Editing a nanobody against a Zoogloeaceae oxidoreductase

An arginine on a short helix marked the site, with a tryptophan one turn along and strands and loops on either side. The target was a Zoogloeaceae oxidoreductase, possibly just one domain of it, and the binder was a nanobody. Structures and outcomes alike were computed, so every statement about binding here is a prediction from a modeled interface.

Target: MGTVIKINEGIVEDAAQLVPLARWLEWREAGQVPHPGSGVWLEPDDDFDALLPDLDRLTLIAVNFPVFTDGRGYSVARLLRERHGYRRELRAVGDVLRDQLYFMRRCGFDAFALRADQDAELALRAFDDYSVSYQ

Starting binder: EVQLQASGGGLVQPGGSLRLSCAASGILVSGAIMSWYRQAPGKQREVVATILDDGHTKYQDSVEGRFTISRDMAKNTVYLQMNSLKPEDTAVYFCNALIVDDRVREYWGQGTQVTVSS

Structure prediction before any mutation:
Amino acid sequence: MGTVIKINEGIVEDAAQLVPLARWLEWREAGQVPHPGSGVWLEPDDDFDALLPDLDRLTLIAVNFPVFTDGRGYSVARLLRERHGYRRELRAVGDVLRDQLYFMRRCGFDAFALRADQDAELALRAFDDYSVSYQ
Amino acid sequence: EVQLQASGGGLVQPGGSLRLSCAASGILVSGAIMSWYRQAPGKQREVVATILDDGHTKYQDSVEGRFTISRDMAKNTVYLQMNSLKPEDTAVYFCNALIVDDRVREYWGQGTQVTVSS
Repeated sequence: MGTVIKINEGIVEDAAQLVPLARWLEWREAGQVPHPGSGVWLEPDDDFDALLPDLDRLTLIAVNFPVFTDGRGYSVARLLRERHGYRRELRAVGDVLRDQLYFMRRCGFDAFALRADQDAELALRAFDDYSVSYQ
Repeated sequence: EVQLQASGGGLVQPGGSLRLSCAASGILVSGAIMSWYRQAPGKQREVVATILDDGHTKYQDSVEGRFTISRDMAKNTVYLQMNSLKPEDTAVYFCNALIVDDRVREYWGQGTQVTVSS
């Protein structure tokens, strides 16, 4: 629901429905599996082990950065990619600034919902320059 | 200020029907995930039906085929049509709105009592 930078697609308007982990689990328990285009919104201290049975059906996991200085979301991303092998879209949301995109990419994020006061065009240009230099 | 006003509950015999209404203000129902929850005495509140912002609907297994969630964009209202009511449907029903954009926001309405009894 808003502007997202995706590594292989650039700037897109993404209408994907994100639901908090607790709501996803409620729906699963009730037999209500969310629409396949839905993603899960994780807080950095959520116990995402509860999602593991659904990883094969998930196409989008979003990790919230409550403030830009919070480092816990980087660990969540590394665990999802490295320990659990999640290979689909992993999106950084919340307090996401241009200057963090390169490091977020290295931690496993491949999509970014920038904070509203950030210029997505400028962020993508700066990010592409960094990424090309290190490829 | 966001308000969700649930209404339409009542006493009905088994096999009967009721329609619940949830009138929203302060948000657009078209921009939210709208759900009906219910809570029977002594039990945890449980989700019954959900309509996503794209109009896709989901139901608890025990009510599928009997209940229908819908919305009227012009009236900014969500409905739950409940048919073939059973005593186990007796509960307080709550309207819920969930909006996920740059953060997660959740709103609850007041409950409306549904009683299915002879």

Numbering ran sequentially along each chain, with no antibody scheme. Each round edited the binder and compared the result with the current lead, the best design up to that point.

Round 1 put glycine in place of Asp53, a CDR2 residue that hydrogen-bonded to the target's Gln17. The binder's predicted grip was thereby tightened, and this became the current lead. Gly53 only grazed Gln17, so the contacts did not explain the gain. Shedding a charge or freeing the backbone may have helped.

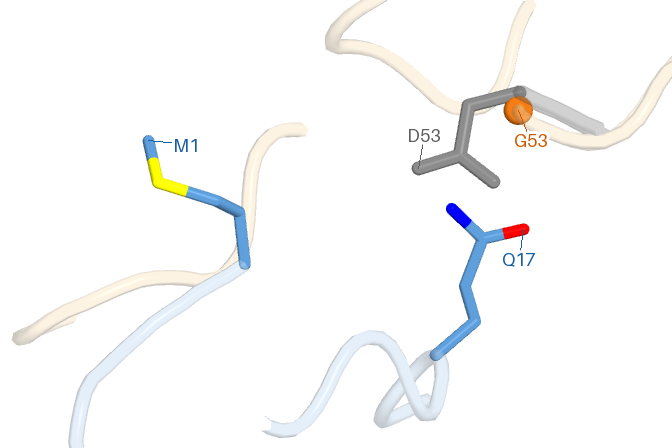
Glycine in place of Asp53 near target Met1 and Gln17, with the old side chain gray, the new residue orange and target residues blue. These views use one predicted model apiece and draw its polar contacts as dashes; a bond that most other predictions lack is treated as absent in the text.

Round 2 put leucine in place of Gly53, isoleucine in place of Val100 and valine in place of Arg103. Gly53 had grazed the target's Gln17; in CDR3, Val100 had packed against Leu18, Pro20 and Trp41, and Arg103 had brushed Trp41. With these edits, the binder was expected to grip far more loosely than the current lead. No reliable pose emerged. Leucine may have crowded the loop, but no edit was isolated.

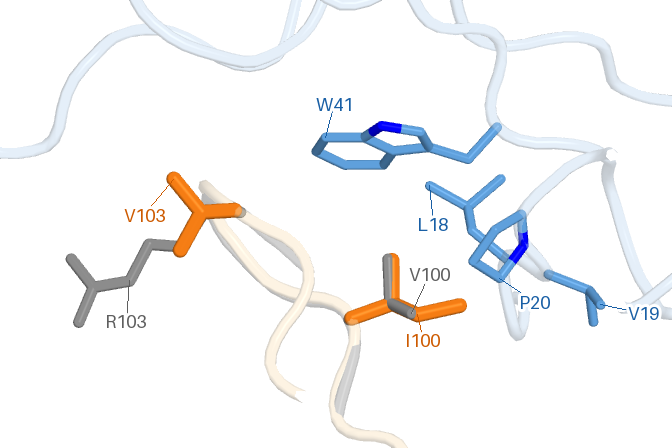
Isoleucine in place of Val100 and valine in place of Arg103, laid onto the earlier pose beside target Leu18, Pro20 and Trp41.

Round 3 put arginine in place of Ile33 and aspartate in place of Leu98. Ile33, in CDR1, had rested on the target's Gln17 and Trp27, and Leu98, in CDR3, on Pro20 and Arg23. Predicted affinity was far lower, and the binder found no dependable placement. Both edits brought charge into nonpolar packing, where losing water is probably costly.

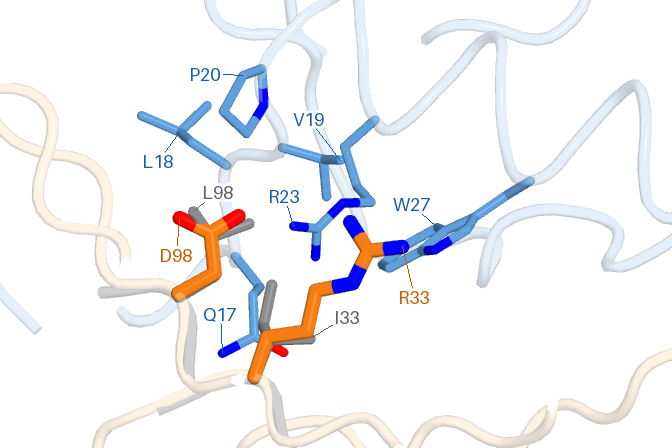
Arginine in place of Ile33 and aspartate in place of Leu98, laid onto the earlier pose beside target Gln17, Pro20, Arg23 and Trp27.

Round 4 put serine in place of Ile33 and tyrosine in place of Val100, whose partners on the target had been Gln17 and Trp27, and Leu18, Pro20 and Trp41, respectively. Given these edits, the binder was predicted to bind far worse. Its pose was uncertain. Serine may have left a gap, or tyrosine may have overfilled the valine's space.

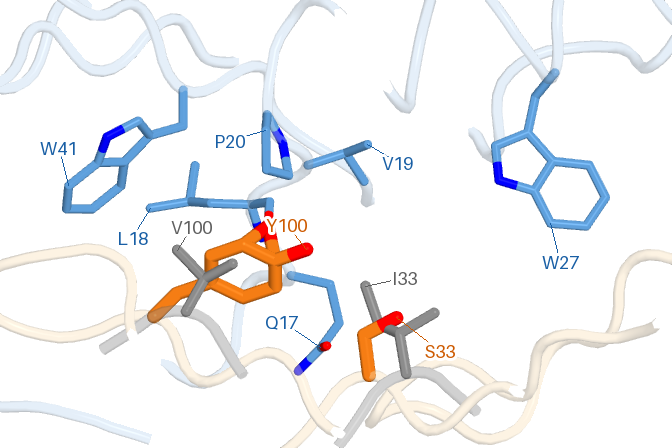
Serine in place of Ile33 and tyrosine in place of Val100, with target Gln17, Leu18, Pro20, Trp27 and Trp41.

Round 5 put only aspartate in place of Leu98, which had lain against the target's Pro20 and Arg23. The prediction classed this mutant as strongly affinity-reducing, again without a trustworthy pose. This edit alone could therefore account for round 3. A carboxylate might seem a natural partner for arginine, but this position apparently needed nonpolar surface against the proline ring and the arginine's side chain.

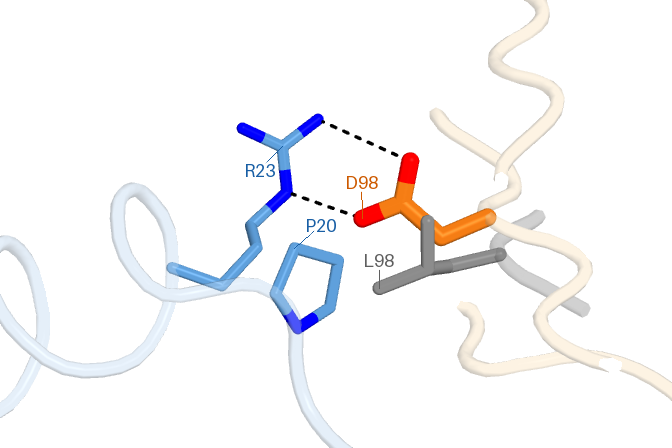
Aspartate in place of Leu98, with target Pro20 and Arg23.

Round 6 put phenylalanine in place of Ile33, which had touched the target's Gln17 and Trp27, and isoleucine in place of Leu98, which had touched Pro20 and Arg23. The modeled grip was loosened. Phe33 packed on Val19 instead, while Ile98 kept the leucine's partners. The binder's Asp61 gained a hydrogen bond to target Gln32, but Lys58 left that residue and Asn96 lost its bond to Arg23. Shape seemed to matter as well as hydrophobicity.

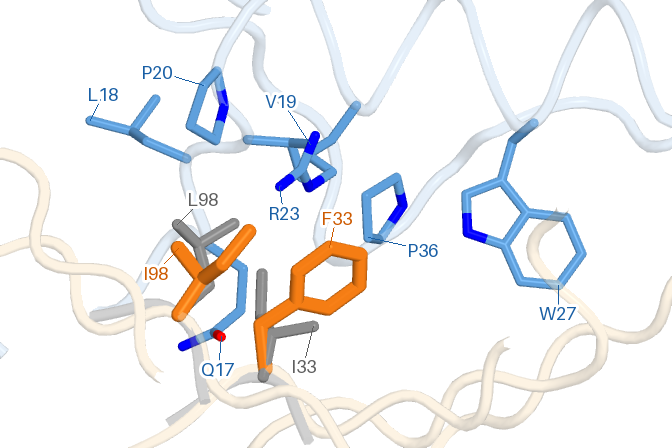
Phenylalanine in place of Ile33 and isoleucine in place of Leu98, with target Gln17, Val19, Pro20, Arg23 and Trp27.

Round 7 put valine in place of Thr50, a CDR2 residue that packed on the target's Trp27 and hydrogen-bonded to Gln32. The edited binder was expected to grip about as tightly as the current lead, which was retained. Val50 stayed on Trp27 without the hydrogen bond, and the binder's Asp54 lost its bond to target His35. Valine's similar shape probably preserved enough packing to make those bonds dispensable.

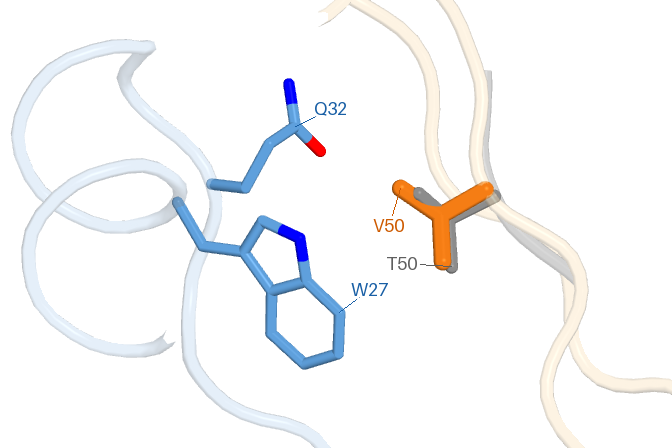
Valine in place of Thr50, with target Trp27 and Gln32.

Round 8 put valine in place of Ile33, asparagine in place of Asp101 and leucine in place of Val104. Ile33 had sat on the target's Gln17 and Trp27; in CDR3, Asp101 had skimmed Trp41 and Val104 had packed on Pro20 and Trp41. Computed affinity was far lower, with no settled pose. Each edit was conservative, which suggested a close fit, though the cause remained unassigned.

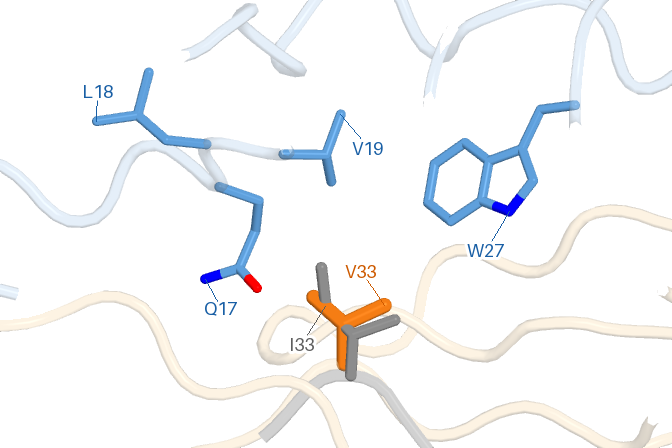
Valine in place of Ile33, with target Gln17, Leu18, Val19 and Trp27.

Round 9 put aspartate in place of Gly31, leucine in place of Lys58 and tyrosine in place of Asp102. Gly31, in CDR1, had made no lasting contact, and Asp102, in CDR3, had grazed the target's Trp41 and Gly94. Lys58, in CDR2, had lain along target Gln32, Val33 and His35, hydrogen-bonding to the Val33 backbone. So edited, the binder was predicted to bind better, and it became the current lead.

Leu58 packed on target Trp27 and Pro34, while Asp31 and Tyr102 stayed peripheral. The binder's Glu64 gained a hydrogen bond to Gln32, and its Leu52 and Asp54 lost their hold on His35. Leucine against two rings was a plausible source of the gain, but it was not tested alone.

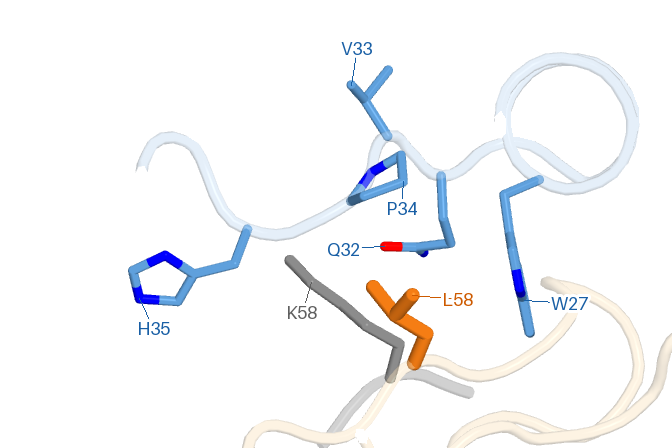
Leucine in place of Lys58, with target Trp27, Gln32, Val33, Pro34 and His35.

Round 10 put methionine in place of Ile33, valine in place of Leu98 and proline in place of Asp101. Ile33 had packed on the target's Gln17, Leu98 had covered Pro20 and Arg23, and Asp101 had skimmed Trp41. The predicted effect was affinity-reducing. Met33 moved to Val19 and Arg23, Val98 reached only Pro20, and Pro101 remained marginal. The binder's Asp54 met Gln17, but framework residues Gln60 and Asp61 let go of target Ala30. The reshaped side chains may have shifted the binder's seating.

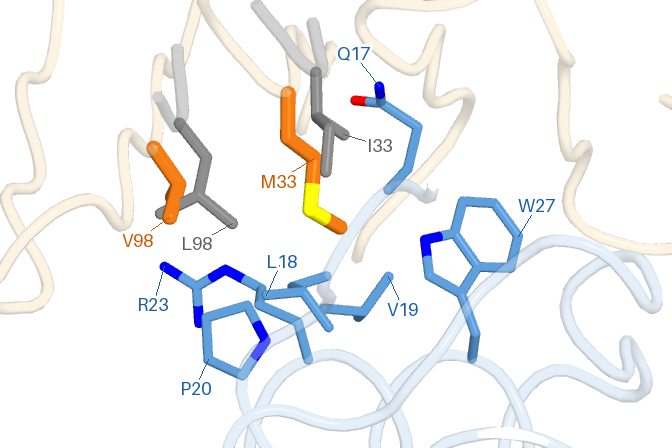
Methionine in place of Ile33 and valine in place of Leu98, with target Gln17, Val19, Pro20 and Arg23.

Round 11 put lysine in place of Ser35, histidine in place of Tyr59 and histidine in place of Asn96. Ser35 had brushed the target's Arg23, Tyr59 had brushed Trp27 and Gln32, and Asn96 had hydrogen-bonded to Arg23. The predicted grip was greatly loosened, and no credible pose remained. Extra bulk and positive charge beside the arginine offered a likely explanation.

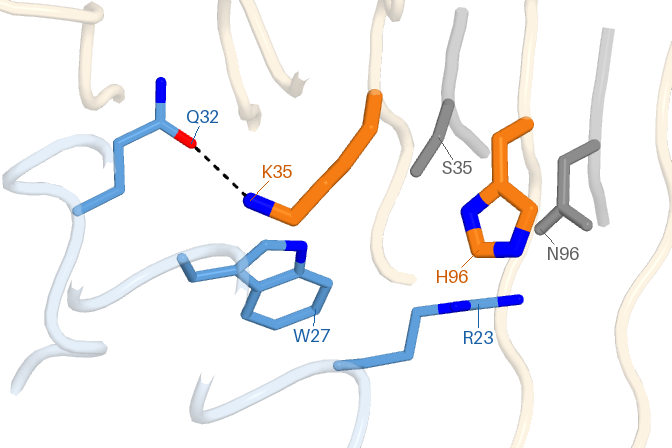
Lysine in place of Ser35 and histidine in place of Asn96, with target Arg23, Trp27 and Gln32.

Round 12 put leucine in place of Ser35, isoleucine in place of Leu52 and tryptophan in place of His56. Ser35 had grazed the target's Arg23; in CDR2, Leu52 had grazed His35 and Ser38, and His56 had packed on His35. This binder was expected to hold far more loosely than the current lead. Yet Leu35 and Ile52 both packed on target Trp27, Trp56 kept His35, and Leu58 added Gln32. These contacts did not explain the loss, though a bulky residue 35 near Arg23 was again a suspect.

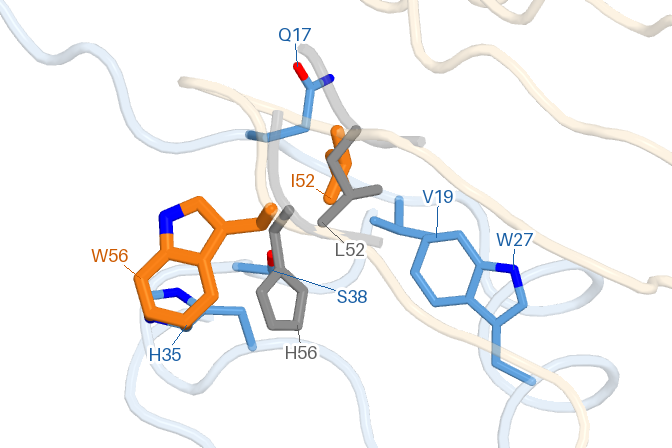
Isoleucine in place of Leu52 and tryptophan in place of His56, with target Gln17, Trp27, His35 and Ser38.

Round 13 put proline in place of Leu52, which had only light contact with the target's His35 and Ser38. Modeled affinity was lower. Pro52 merely skimmed Gln17. With so little contact at stake, proline may have acted by distorting CDR2, since it restricts the backbone and lacks an amide hydrogen.

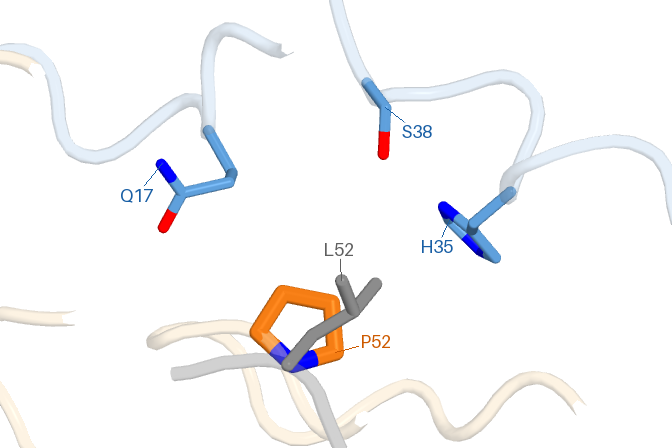
Proline in place of Leu52, with target Gln17, His35 and Ser38.

Round 14 put phenylalanine in place of Tyr102, which had brushed the target's Trp41 and Gly94. The binder was predicted to bind essentially no differently, and the current lead stayed. Phe102 brushed the same residues and target Asn64, while the binder's Gln60 and Asp61 lost Ala30. The hydroxyl apparently mattered little at this edge.

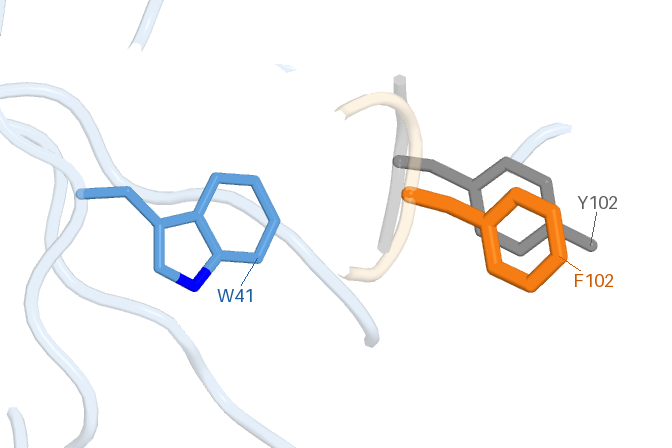
Phenylalanine in place of Tyr102, with target Trp41.

Round 15 put lysine in place of Glu106, the CDR3 residue that formed a salt bridge with the target's Arg23. The edit was computed to be strongly affinity-reducing. Lys106 made no stable contact, and the binder's Glu64 lost its bond to target Gln32. Reversing the charge presumably turned attraction into repulsion.

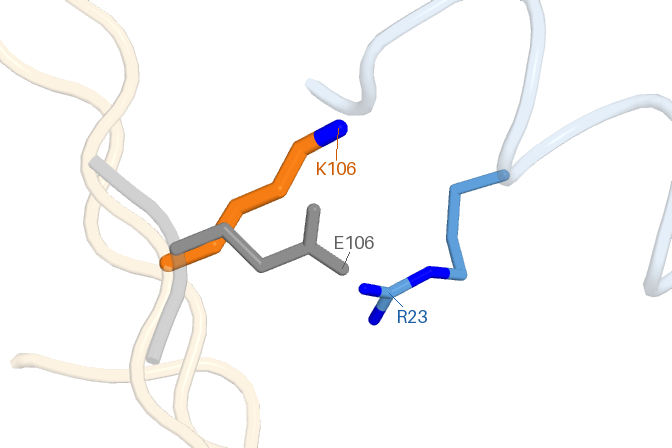
Lysine in place of Glu106, with target Arg23.

Round 16 put threonine in place of Ser35, isoleucine in place of Val100 and asparagine in place of Arg103. Ser35 had grazed the target's Arg23, Val100 had packed on Leu18, Pro20 and Trp41, and Arg103 had grazed Trp41. The predicted grip was thereby weakened. Thr35 still only grazed Arg23, Ile100 added Val19, and Asn103 lost touch. The binder's Leu52 gained Gln17 while Gln60 lost Ala30. Slight crowding from the added methyl groups was possible, but the contacts gave no clear answer.

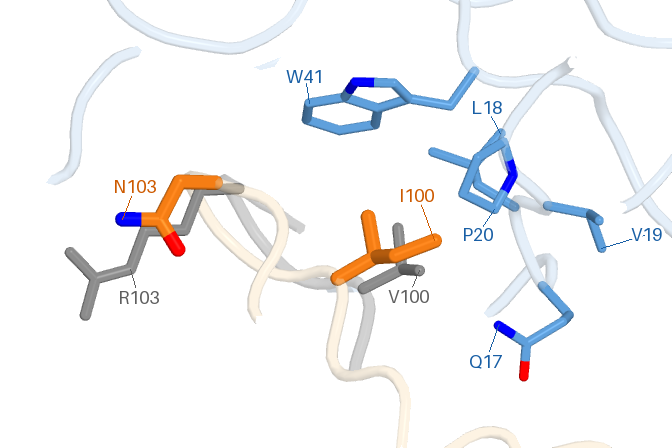
Isoleucine in place of Val100 and asparagine in place of Arg103, with target Leu18, Val19, Pro20 and Trp41.

Round 17 put serine in place of Thr50, which had packed on and hydrogen-bonded to the target's Trp27, and glutamate in place of His56, which had rested on His35. With both edits, the binder was expected to grip more tightly, and it became the current lead. Ser50 kept both interactions with Trp27. Glu56 packed on target Pro34 and His35 and hydrogen-bonded to the His35 backbone, a role suited to a carboxylate. The binder's Ser35 now bonded to Arg23, and Leu52 packed on Gln17 and Pro34. The pair may have let the binder settle closer, though neither edit could be credited alone.

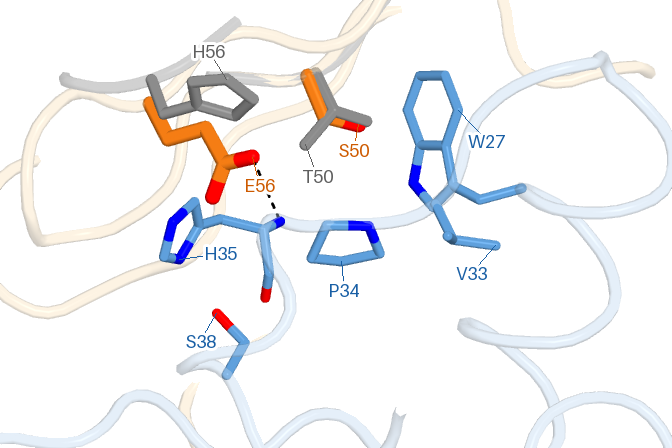
Serine in place of Thr50 and glutamate in place of His56, with target Trp27, Pro34 and His35.

Round 18 put glycine in place of Ser50, asparagine in place of Gly53 and phenylalanine in place of Leu98. Ser50 had packed on and bonded to the target's Trp27, Gly53 had made a backbone hydrogen bond to Gln17, and Leu98 had covered Pro20 and Arg23. Predicted affinity was lower than the current lead's. Gly50 hardly reached Trp27, Asn53 kept the backbone bond and packed on Gln17, and Phe98 retained both partners. The binder's Ile33 moved from Gln17 to Val19, and Asp54 gained a backbone bond to Gln17. Lost support for Trp27 may have outweighed these additions.

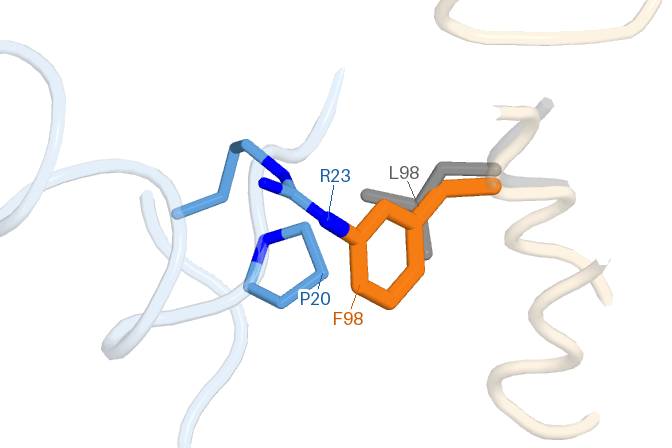
Phenylalanine in place of Leu98, with target Pro20 and Arg23.

The round 17 design was the best overall, with a confidently modeled interface and far better predicted binding than the start. It carried Asp31, Ser50, Gly53, Glu56, Leu58 and Tyr102.

Final binder: EVQLQASGGGLVQPGGSLRLSCAASGILVSDAIMSWYRQAPGKQREVVASILGDGETLYQDSVEGRFTISRDMAKNTVYLQMNSLKPEDTAVYFCNALIVDYRVREYWGQGTQVTVSS

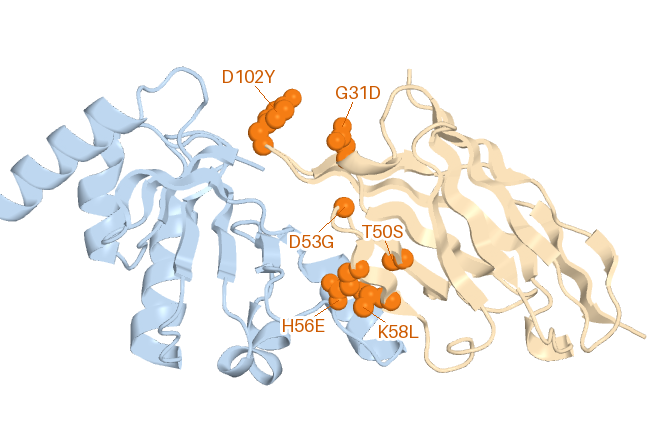
The final complex, with the target pale blue, the binder pale orange and the side chains that differ from the start as orange spheres.

The predictions favored surrounding the target's Arg23 with acidic and polar partners: binder Glu106 for the salt bridge, and Ser35, Asn96 and Tyr37 for hydrogen bonds, with Tyr37 also reaching target Glu26. Target Pro20, with Leu18 and Trp41, called for modest aliphatic side chains, supplied by Leu98, Val100 and Val104. Target Trp27 and Pro34 suited the binder's Leu58, with Val47 and a small Ser50 against the tryptophan and Glu56 bonding to the His35 backbone. Ile33, Leu52 and the Gly53 backbone met target Gln17, while Gln60, Asp61 and Glu64 held the stretch from target Ala30 to Gln32.

The clearest things to avoid, by these predictions, were lysine at binder position 106, aspartate at 98 and proline at 52. Enlarging Ser35 or replacing Ile33 or Val100 also accompanied losses every time, though always alongside other edits.